Q: The target is 5-formyltetrahydrofolate cyclo-ligase from Acetobacteraceae, possibly a single domain of it, and the binder is a 63-residue minibinder.
Target sequence: MDPTVNAWRKAQRTQLLGQRQSLSPDDRLRAAEVIGEQLSAIVAANGIVSVGLYWPIKQEISLLAWANELAGERNVVLCLPVVVTPKEPLEYWRWTQGEPLARGIWNIPVPAERDVVLPDLMLAPVVGFDRANYRLGYGGGYFDRTLASLRRRPMVVGIGYAFSALETIFPQTHDIPMDAVLTDTPMPLEQP
Starting binder sequence: MSKDAYEQIERWHEEDMAEVRADMQRELDRNGGKLTERDLAYFEEEFAKVEQLKQSFLENESR

In silico complex, binder last:
Amino acid sequence: MDPTVNAWRKAQRTQLLGQRQSLSPDDRLRAAEVIGEQLSAIVAANGIVSVGLYWPIKQEISLLAWANELAGERNVVLCLPVVVTPKEPLEYWRWTQGEPLARGIWNIPVPAERDVVLPDLMLAPVVGFDRANYRLGYGGGYFDRTLASLRRRPMVVGIGYAFSALETIFPQTHDIPMDAVLTDTPMPLEQP
Amino acid sequence: MSKDAYEQIERWHEEDMAEVRADMQRELDRNGGKLTERDLAYFEEEFAKVEQLKQSFLENESR
């Protein structure tokens, strides 16, 4: 990693996380609603049968209510990302609402039992994203390592706020772009 | 059940609760010391999620 790019990314994360903390409850709930509607359309249009969620931390957009409703209405498997070994690719473990959780690395809740699933659709929370759909995350490199390790690439959809859009994150050789980014400022969808 | 495990669960719980309180305080500060009825419902849900997590961890530890 270019040290100048690394320092720049750190500064951007700090600024964007501060903006995220300043959002009202109404803004956060509206973002989740808007993004959930777009995700439901994607799931239906692409025949998605497994969704890699994330447990929301640090005022990330919560999609748990959306996912629970989706699983109840469709036969979709939910799974959560797990850091099994630091600096190694993530695994996704099956999880259904109400099933036991344990505290994973960095205190992130994870399923209590290891049942590895390959998601068709991977939801990736972003601190920022750029015009070419590169993700600015928390800086651990797990997103790119995980995508590089998968034998079948999922559809990858970034989840973030519109203010998190950047001109560039200065993508490096190992960075992998997302397929789409959904924000609280949606593009209108046509009905089929 | 290990006393150390239960103490750790309590520390995590206090950290989670502190984060929600700080988040609520930021909204109070922005809003002149007031929360709307809708804001209160939002934070009540956030606190409930933290309690649910603690109960899930306690249940898992007791197995």
Every structure and every outcome discussed here is computed from modelled interfaces, and none has been measured by experiment.
Take E27Q and S56Q first. On binder helix 1, E27 packs against target S24 and P25. On helix 2, the S56 side chain hydrogen-bonds to the backbone of target L101. Had this pair been chosen, would the binder be predicted to hold the target more firmly?

A: Yes, more firmly, so both substitutions enter the baseline. In the model, Q27 still rests on P25, while Q56 makes only light contact with target E99, P100 and L101. Elsewhere, binder R63 loses its salt bridge with target E113, and R30 drops its packing on S24 and ends up near the like-charged target R28. The contacts don't explain the gain. One possible factor is the loss of E27's negative charge, which had no positive partner.

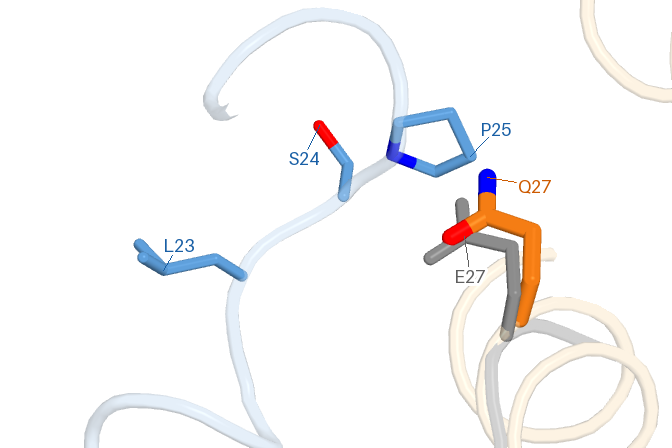
E27Q beside target L23, S24 and P25, with the old side chain in gray, the new one in orange and the target's residues in blue. These views use one predicted model apiece and draw its polar contacts as dashes; some don't hold up in repeat predictions, and the text doesn't count them.

Q: Next, W12Y with Y42H. W12, on helix 1, packs on target N107 and hydrogen-bonds to its backbone. Y42, on helix 2, packs on target P25 and L29. Does this candidate improve complementarity at the interface?

A: No, predicted binding worsens by a wide margin, and the baseline stands. The model no longer places the binder with confidence, so there are no new contacts to read. Histidine is more polar than tyrosine and probably suits P25 and L29 less well, but the two changes can't be separated.

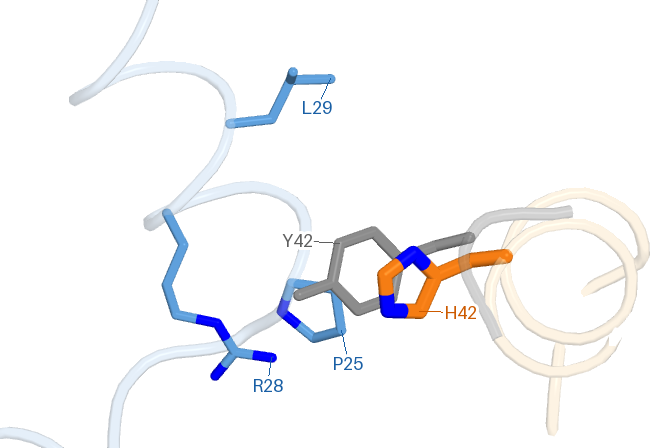
Y42H beside target P25, R28 and L29.

Q: Compare the I9M and L53F candidate with the baseline. I9, on helix 1, only grazes target R103. L53, on helix 2, packs on target W55, L101 and P109. Which is predicted to bind more tightly?

A: The baseline does; the candidate is plainly worse and is dropped. Its binding pose is uncertain too. Phenylalanine is as greasy as leucine but larger, so the space among W55, L101 and P109 may not admit it. I9M could also contribute.

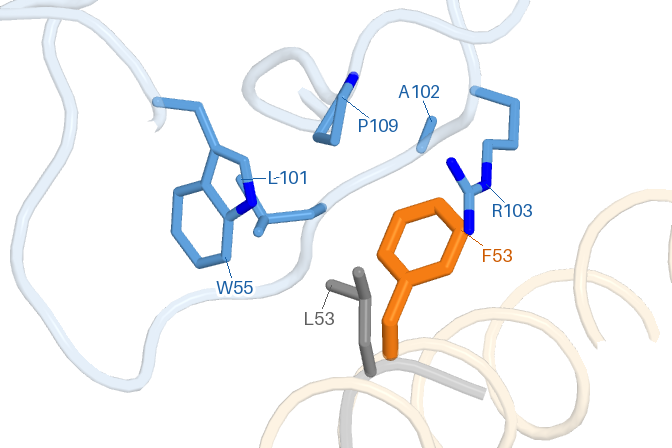
L53F beside target W55, L101, A102, R103 and P109.

Q: Now four at once: I9L, R26Y, R30F and L53M. I9 and L53 have the contacts just described. On helix 1, R26 packs on target Q21, and the R30 side chain hydrogen-bonds to the backbone of S22 and L23 while lying close to target R28. Would this binder be expected to hold on more firmly?

A: No, far less firmly, and nothing is carried forward. The model finds no dependable way to seat it. R26Y and R30F together remove two positive charges and R30's hydrogen bonds, which may matter, but a four-way change assigns no blame.

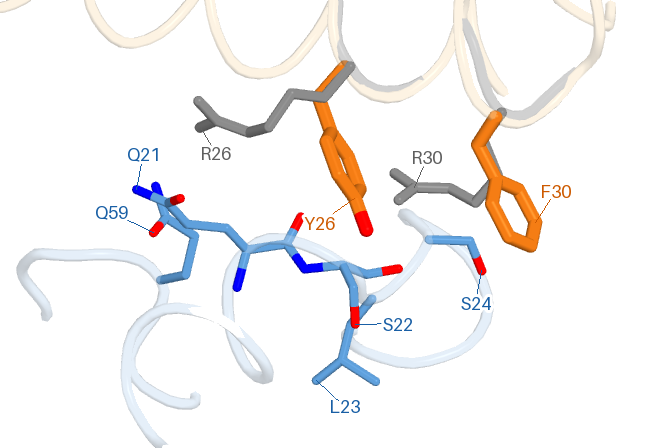
R30F and R26Y laid onto the earlier design's pose, near target Q21, S22, L23, S24 and Q59.

Q: Then R30L alone, replacing that same arginine, with its backbone hydrogen bonds and its like-charged neighbour R28. Does it improve the predicted complementarity?

A: Yes, predicted binding improves, and L30 joins the baseline. As the only substitution, it earns the credit. L30 packs on target S22. Elsewhere, W12 hydrogen-bonds to N107, D16 forms a salt bridge with R103 and D23 packs on Q59, though L53 loses its contact with L101. The likely reason is that leucine removes a positive charge from beside R28, which outweighs the lost hydrogen bonds.

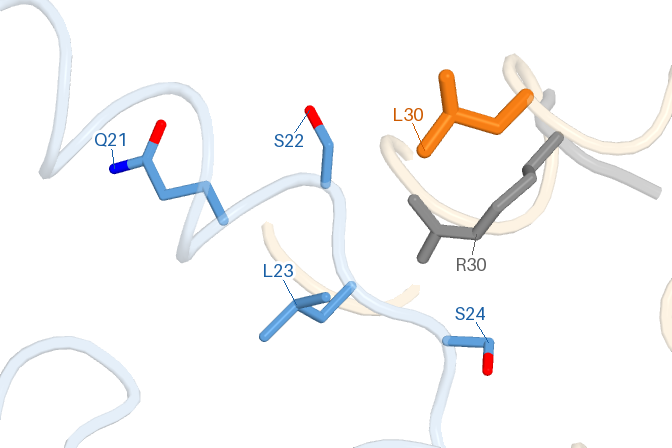
R30L beside target Q21, S22, L23 and S24.

Q: Compare the baseline with a candidate carrying D16W, D23K, E59L and R63K. D16 pairs with target R103. D23 pairs with target R28 and packs on Q59. On helix 2, E59 packs on P100, and R63, in the tail after it, packs on P100 and pairs with E113. Which is predicted to bind more tightly?

A: The baseline, by a large margin. The candidate has no trustworthy pose. The charges offer a plausible reason: tryptophan can't form a salt bridge with R103, and a lysine at 23 would face R28 with a like charge. R63K keeps its positive charge, so it looks a less likely culprit.

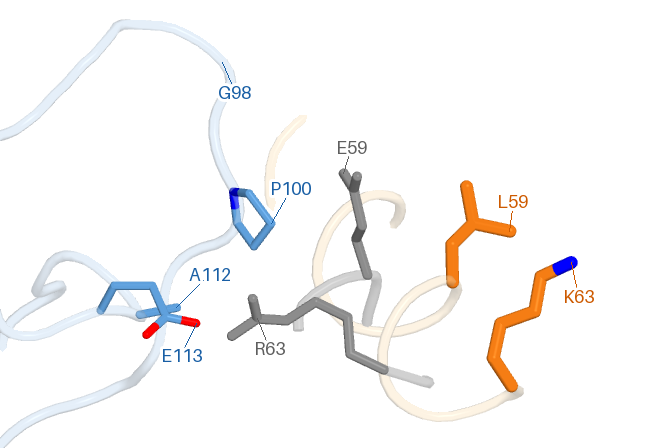
E59L and R63K laid onto the earlier design's pose, near target G98, P100, A112 and E113.

Q: What of D23Y with N60E? D23 has the same salt bridge with R28 and packing on Q59. N60, near the end of helix 2, packs on target L101 and A112. Would the binder be predicted to grip more firmly?

A: No, much less firmly, so the baseline is unchanged. Again the modelled pose can't be relied on. Tyrosine has no negative charge to offer R28, and N60E puts a charge beside nonpolar L101 and A112. Either could hurt.

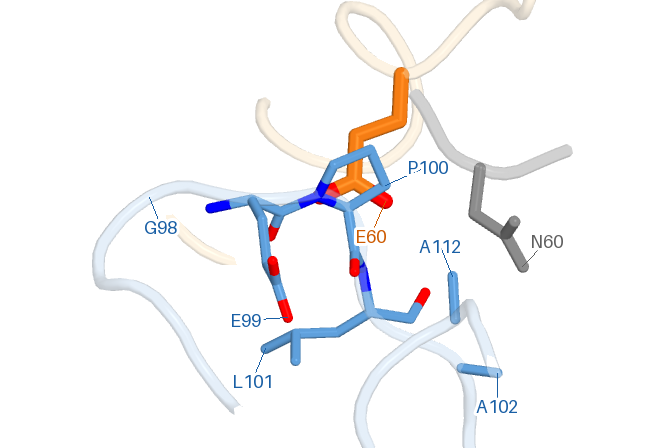
N60E laid onto the earlier design's pose, near target G98, E99, P100, L101, A102 and A112.

Q: Next, L40Q, V50A, F57Y and E59A, all on helix 2. L40 and V50 have no steady contact with the target. F57 packs on L101, A102, R103 and P109, and E59 packs on P100. Does this set improve the predicted fit?

A: No, it worsens it greatly, and all four are discarded. The complex isn't modelled with confidence. Alanine at 59 offers less surface to P100, which may count against it, but the contacts don't show which substitution is responsible.

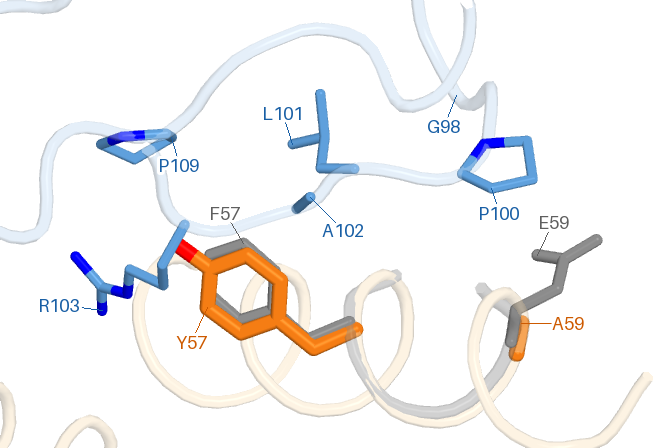
F57Y and E59A laid onto the earlier design's pose, near target G98, P100, L101, A102, R103 and P109.

Q: Compare the Y42W and F57E candidate with the baseline. Y42 packs on P25 and L29 and now also hydrogen-bonds to target R28. F57 has the contacts just given. Which is predicted to bind more tightly?

A: The baseline, by far. The candidate's placement is too uncertain to interpret. F57E swaps a greasy ring for a charged group beside L101, A102 and P109, a probable cost even with R103 nearby. Y42W also removes the hydroxyl.

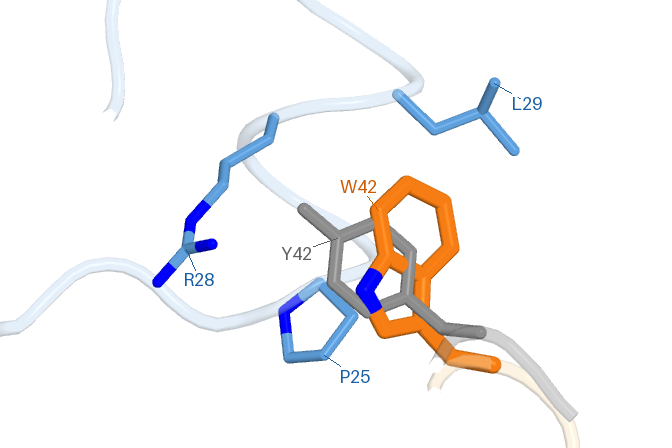
Y42W beside target P25, R28 and L29.

Q: Then E15L and D23T, both on helix 1. E15 makes slight contact with target N107, while D23 pairs with R28 and packs on Q59. Would this candidate be expected to hold the target more firmly?

A: No, far less firmly, and the baseline remains. No clear pose emerges. Threonine is polar but uncharged, so it can't replace the salt bridge with R28. That is the likelier problem, though E15L isn't cleared.

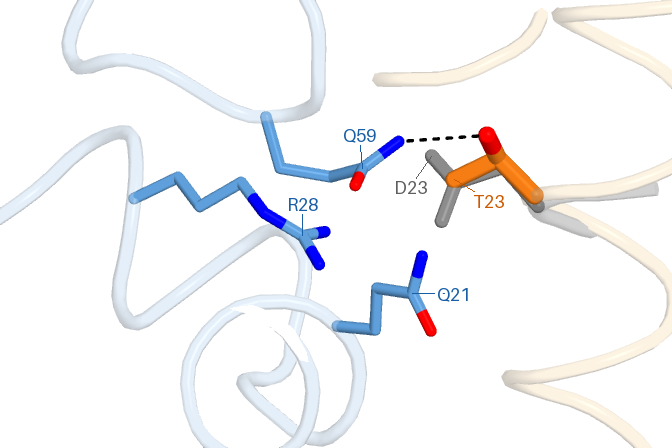
D23T beside target Q21, R28 and Q59.

Q: Consider D39A with E59I on helix 2. D39 packs on target P25 but sits close to the like-charged D26. E59 packs on P100. Does the pair improve predicted complementarity?

A: Yes, predicted binding improves, and both substitutions are kept. A39 still packs on P25 and I59 on P100, while the side chain of N60 gains a hydrogen bond to the backbone of L101. The pair probably helps by shedding negative charge, near D26 in one case and against a proline in the other. Their shares can't be divided.

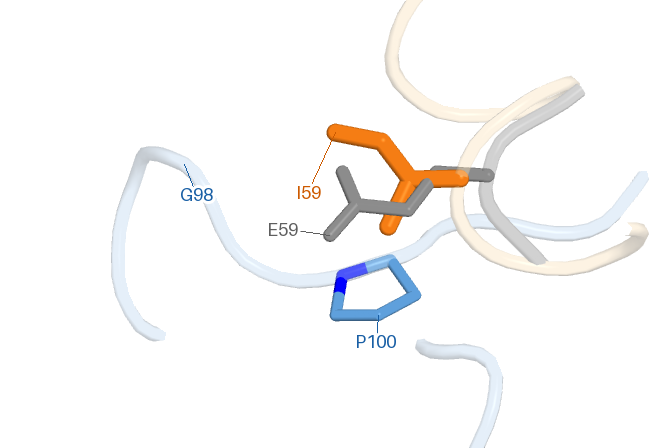
E59I beside target G98 and P100.

Q: Compare the baseline with Q27E plus N60F. The Q27 side chain now hydrogen-bonds to the backbone of L23 and packs on P25. N60 packs on P100, L101 and A112, and keeps its bond to the L101 backbone. Which is predicted to bind more tightly?

A: The baseline, by a wide margin. The candidate isn't confidently docked. Phenylalanine's side chain can't hydrogen-bond to L101 as asparagine's does, which is one likely loss. Q27E restores a negative charge, and its effect can't be separated here.

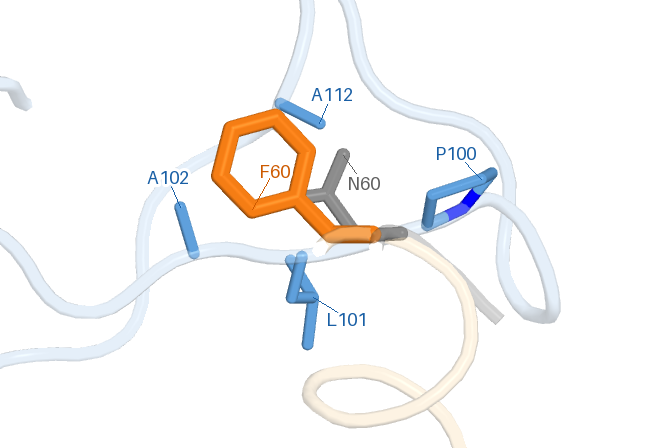
N60F beside target P100, L101, A102 and A112.

Q: Now L40Q, K49A, E51D and F57Y on helix 2. L40, K49 and E51 have no steady target contact. F57 packs on L101, A102, R103 and P109. Would this binder be predicted to hold on more firmly?

A: Yes, more firmly, and all four enter the baseline. Y57 keeps L101, A102 and R103, gives up P109, and gains a hydrogen bond to R103. W12 loses its hydrogen bond to N107. The tyrosine's new bond is a plausible source of the gain, but the other three may contribute in ways the contacts don't show. Since L40Q and F57Y also appeared in the failed set with V50A and E59A, suspicion there shifts towards those two.

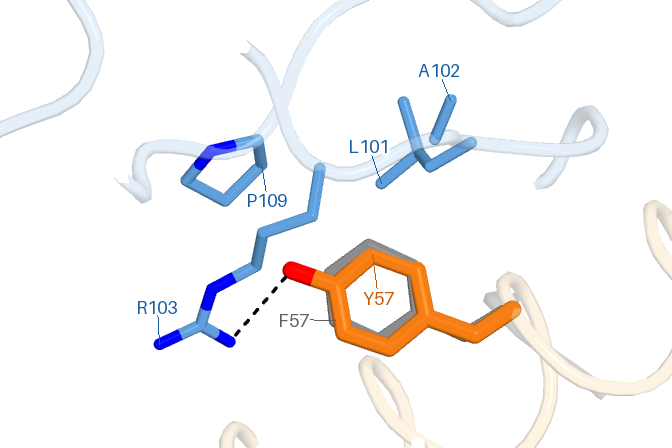
F57Y beside target L101, A102, R103 and P109.

Q: Next, W12D, D16Q, Y42E and Y57S. W12 packs on R103, and D16 pairs with it. Y42 packs on P25 and L29 and bonds to R28, and Y57 has the contacts just described. Does this improve the predicted fit?

A: No, it is predicted to be far worse, and the baseline holds. The model loses confidence in the pose. The set removes three aromatic rings and the D16 charge that pairs with R103, so a broad loss of contact is the likely reason.

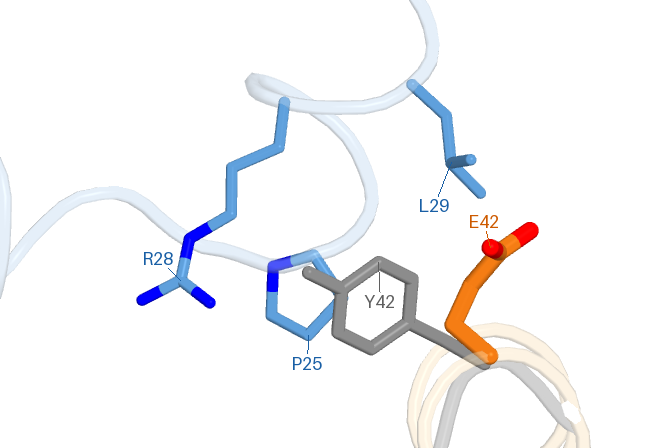
Y42E laid onto the earlier design's pose, near target P25, R28 and L29.

Q: Compare the baseline with Q27E, L30K, A39D and Q56S. Q27 bonds to the L23 backbone and packs on P25. L30 packs on S22, and A39 on P25. Q56 packs on G98 and L101, its side chain bonds to the E99 backbone, and its own backbone bonds to that of L101. Which is predicted to bind more tightly?

A: The baseline, by far. Here the new contacts can be read. E27 packs on S24 and P25 without the L23 bond, K30 hydrogen-bonds to the S22 backbone, D39 is again near D26, and S56 keeps only a side-chain bond to the L101 backbone. W12 and E19 gain hydrogen bonds to N107 and Q59, but D23, R38 and I59 lose packing on Q59, D26 and P100. The losses, with like charges facing each other at D26, probably outweigh the gains.

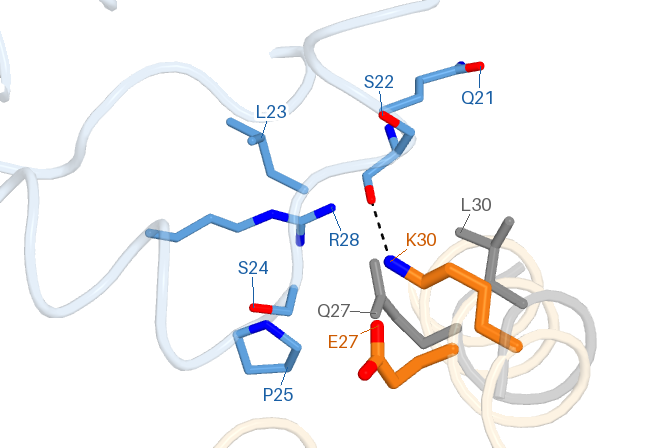
Q27E and L30K beside target Q21, S22, L23, S24, P25 and R28.

Q: And A39D, Q56S, Y57F and I59E? A39, Q56 and Y57 have the contacts already given, and I59 packs on P100. Would the binder be expected to hold more firmly?

A: No, much less firmly, so the baseline is unchanged. The pose is unreliable. Phenylalanine lacks the hydroxyl needed for Y57's bond to R103, and A39D brings back a negative charge near D26. Both are plausible costs, but neither is isolated.

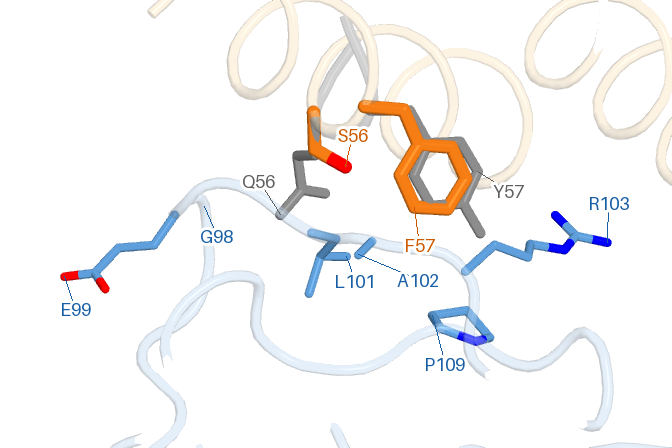
Y57F and Q56S laid onto the earlier design's pose, near target G98, E99, L101, A102, R103 and P109.

Q: Which design is the overall best, then?

A: The baseline as it now stands, carrying E27Q, R30L, D39A, L40Q, K49A, E51D, S56Q, F57Y and E59I. It is predicted to be far better than the start, with a confidently modelled interface.
Final binder sequence: MSKDAYEQIERWHEEDMAEVRADMQRQLDLNGGKLTERAQAYFEEEFAAVDQLKQQYLINESR

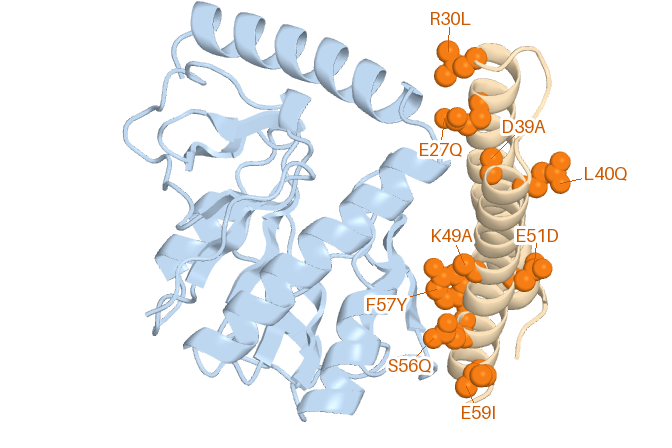
The whole final complex, with the target in pale blue, the binder in pale orange and the side chains that differ from the start as orange spheres.

Q: What does this target want from a binder?

A: The predictions favor matching its charges at a few points and keeping stray charge away elsewhere. On helix 1, negative side chains at D16 and D23 pair with target R103 and R28. Every replacement tried at either position accompanied a large predicted loss, though never alone. Position 30, near R28, favors leucine over arginine, the one lesson here from a single substitution. Uncharged glutamine at 27 looks preferable to glutamate, but always in mixed sets.

On helix 2, Y42 covers P25 and L29 and bonds to R28; histidine, tryptophan and glutamate all appeared in failures. L53 fits among W55 and P109, where neither phenylalanine nor methionine helped. Small, neutral A39 suits P25 beside the negative D26. Towards the end of the helix, the strand residues L101, A102 and R103 favor an aromatic at 57, with tyrosine also able to bond to R103. Q56 and N60 suit the exposed backbone around E99 and L101, and I59 suits P100.

What to avoid, then, is a positive charge near R28, a negative one near D26, and the loss of the aromatics at 12, 42 and 57. Most of this comes from combined changes, so single substitutions would be the way to test it.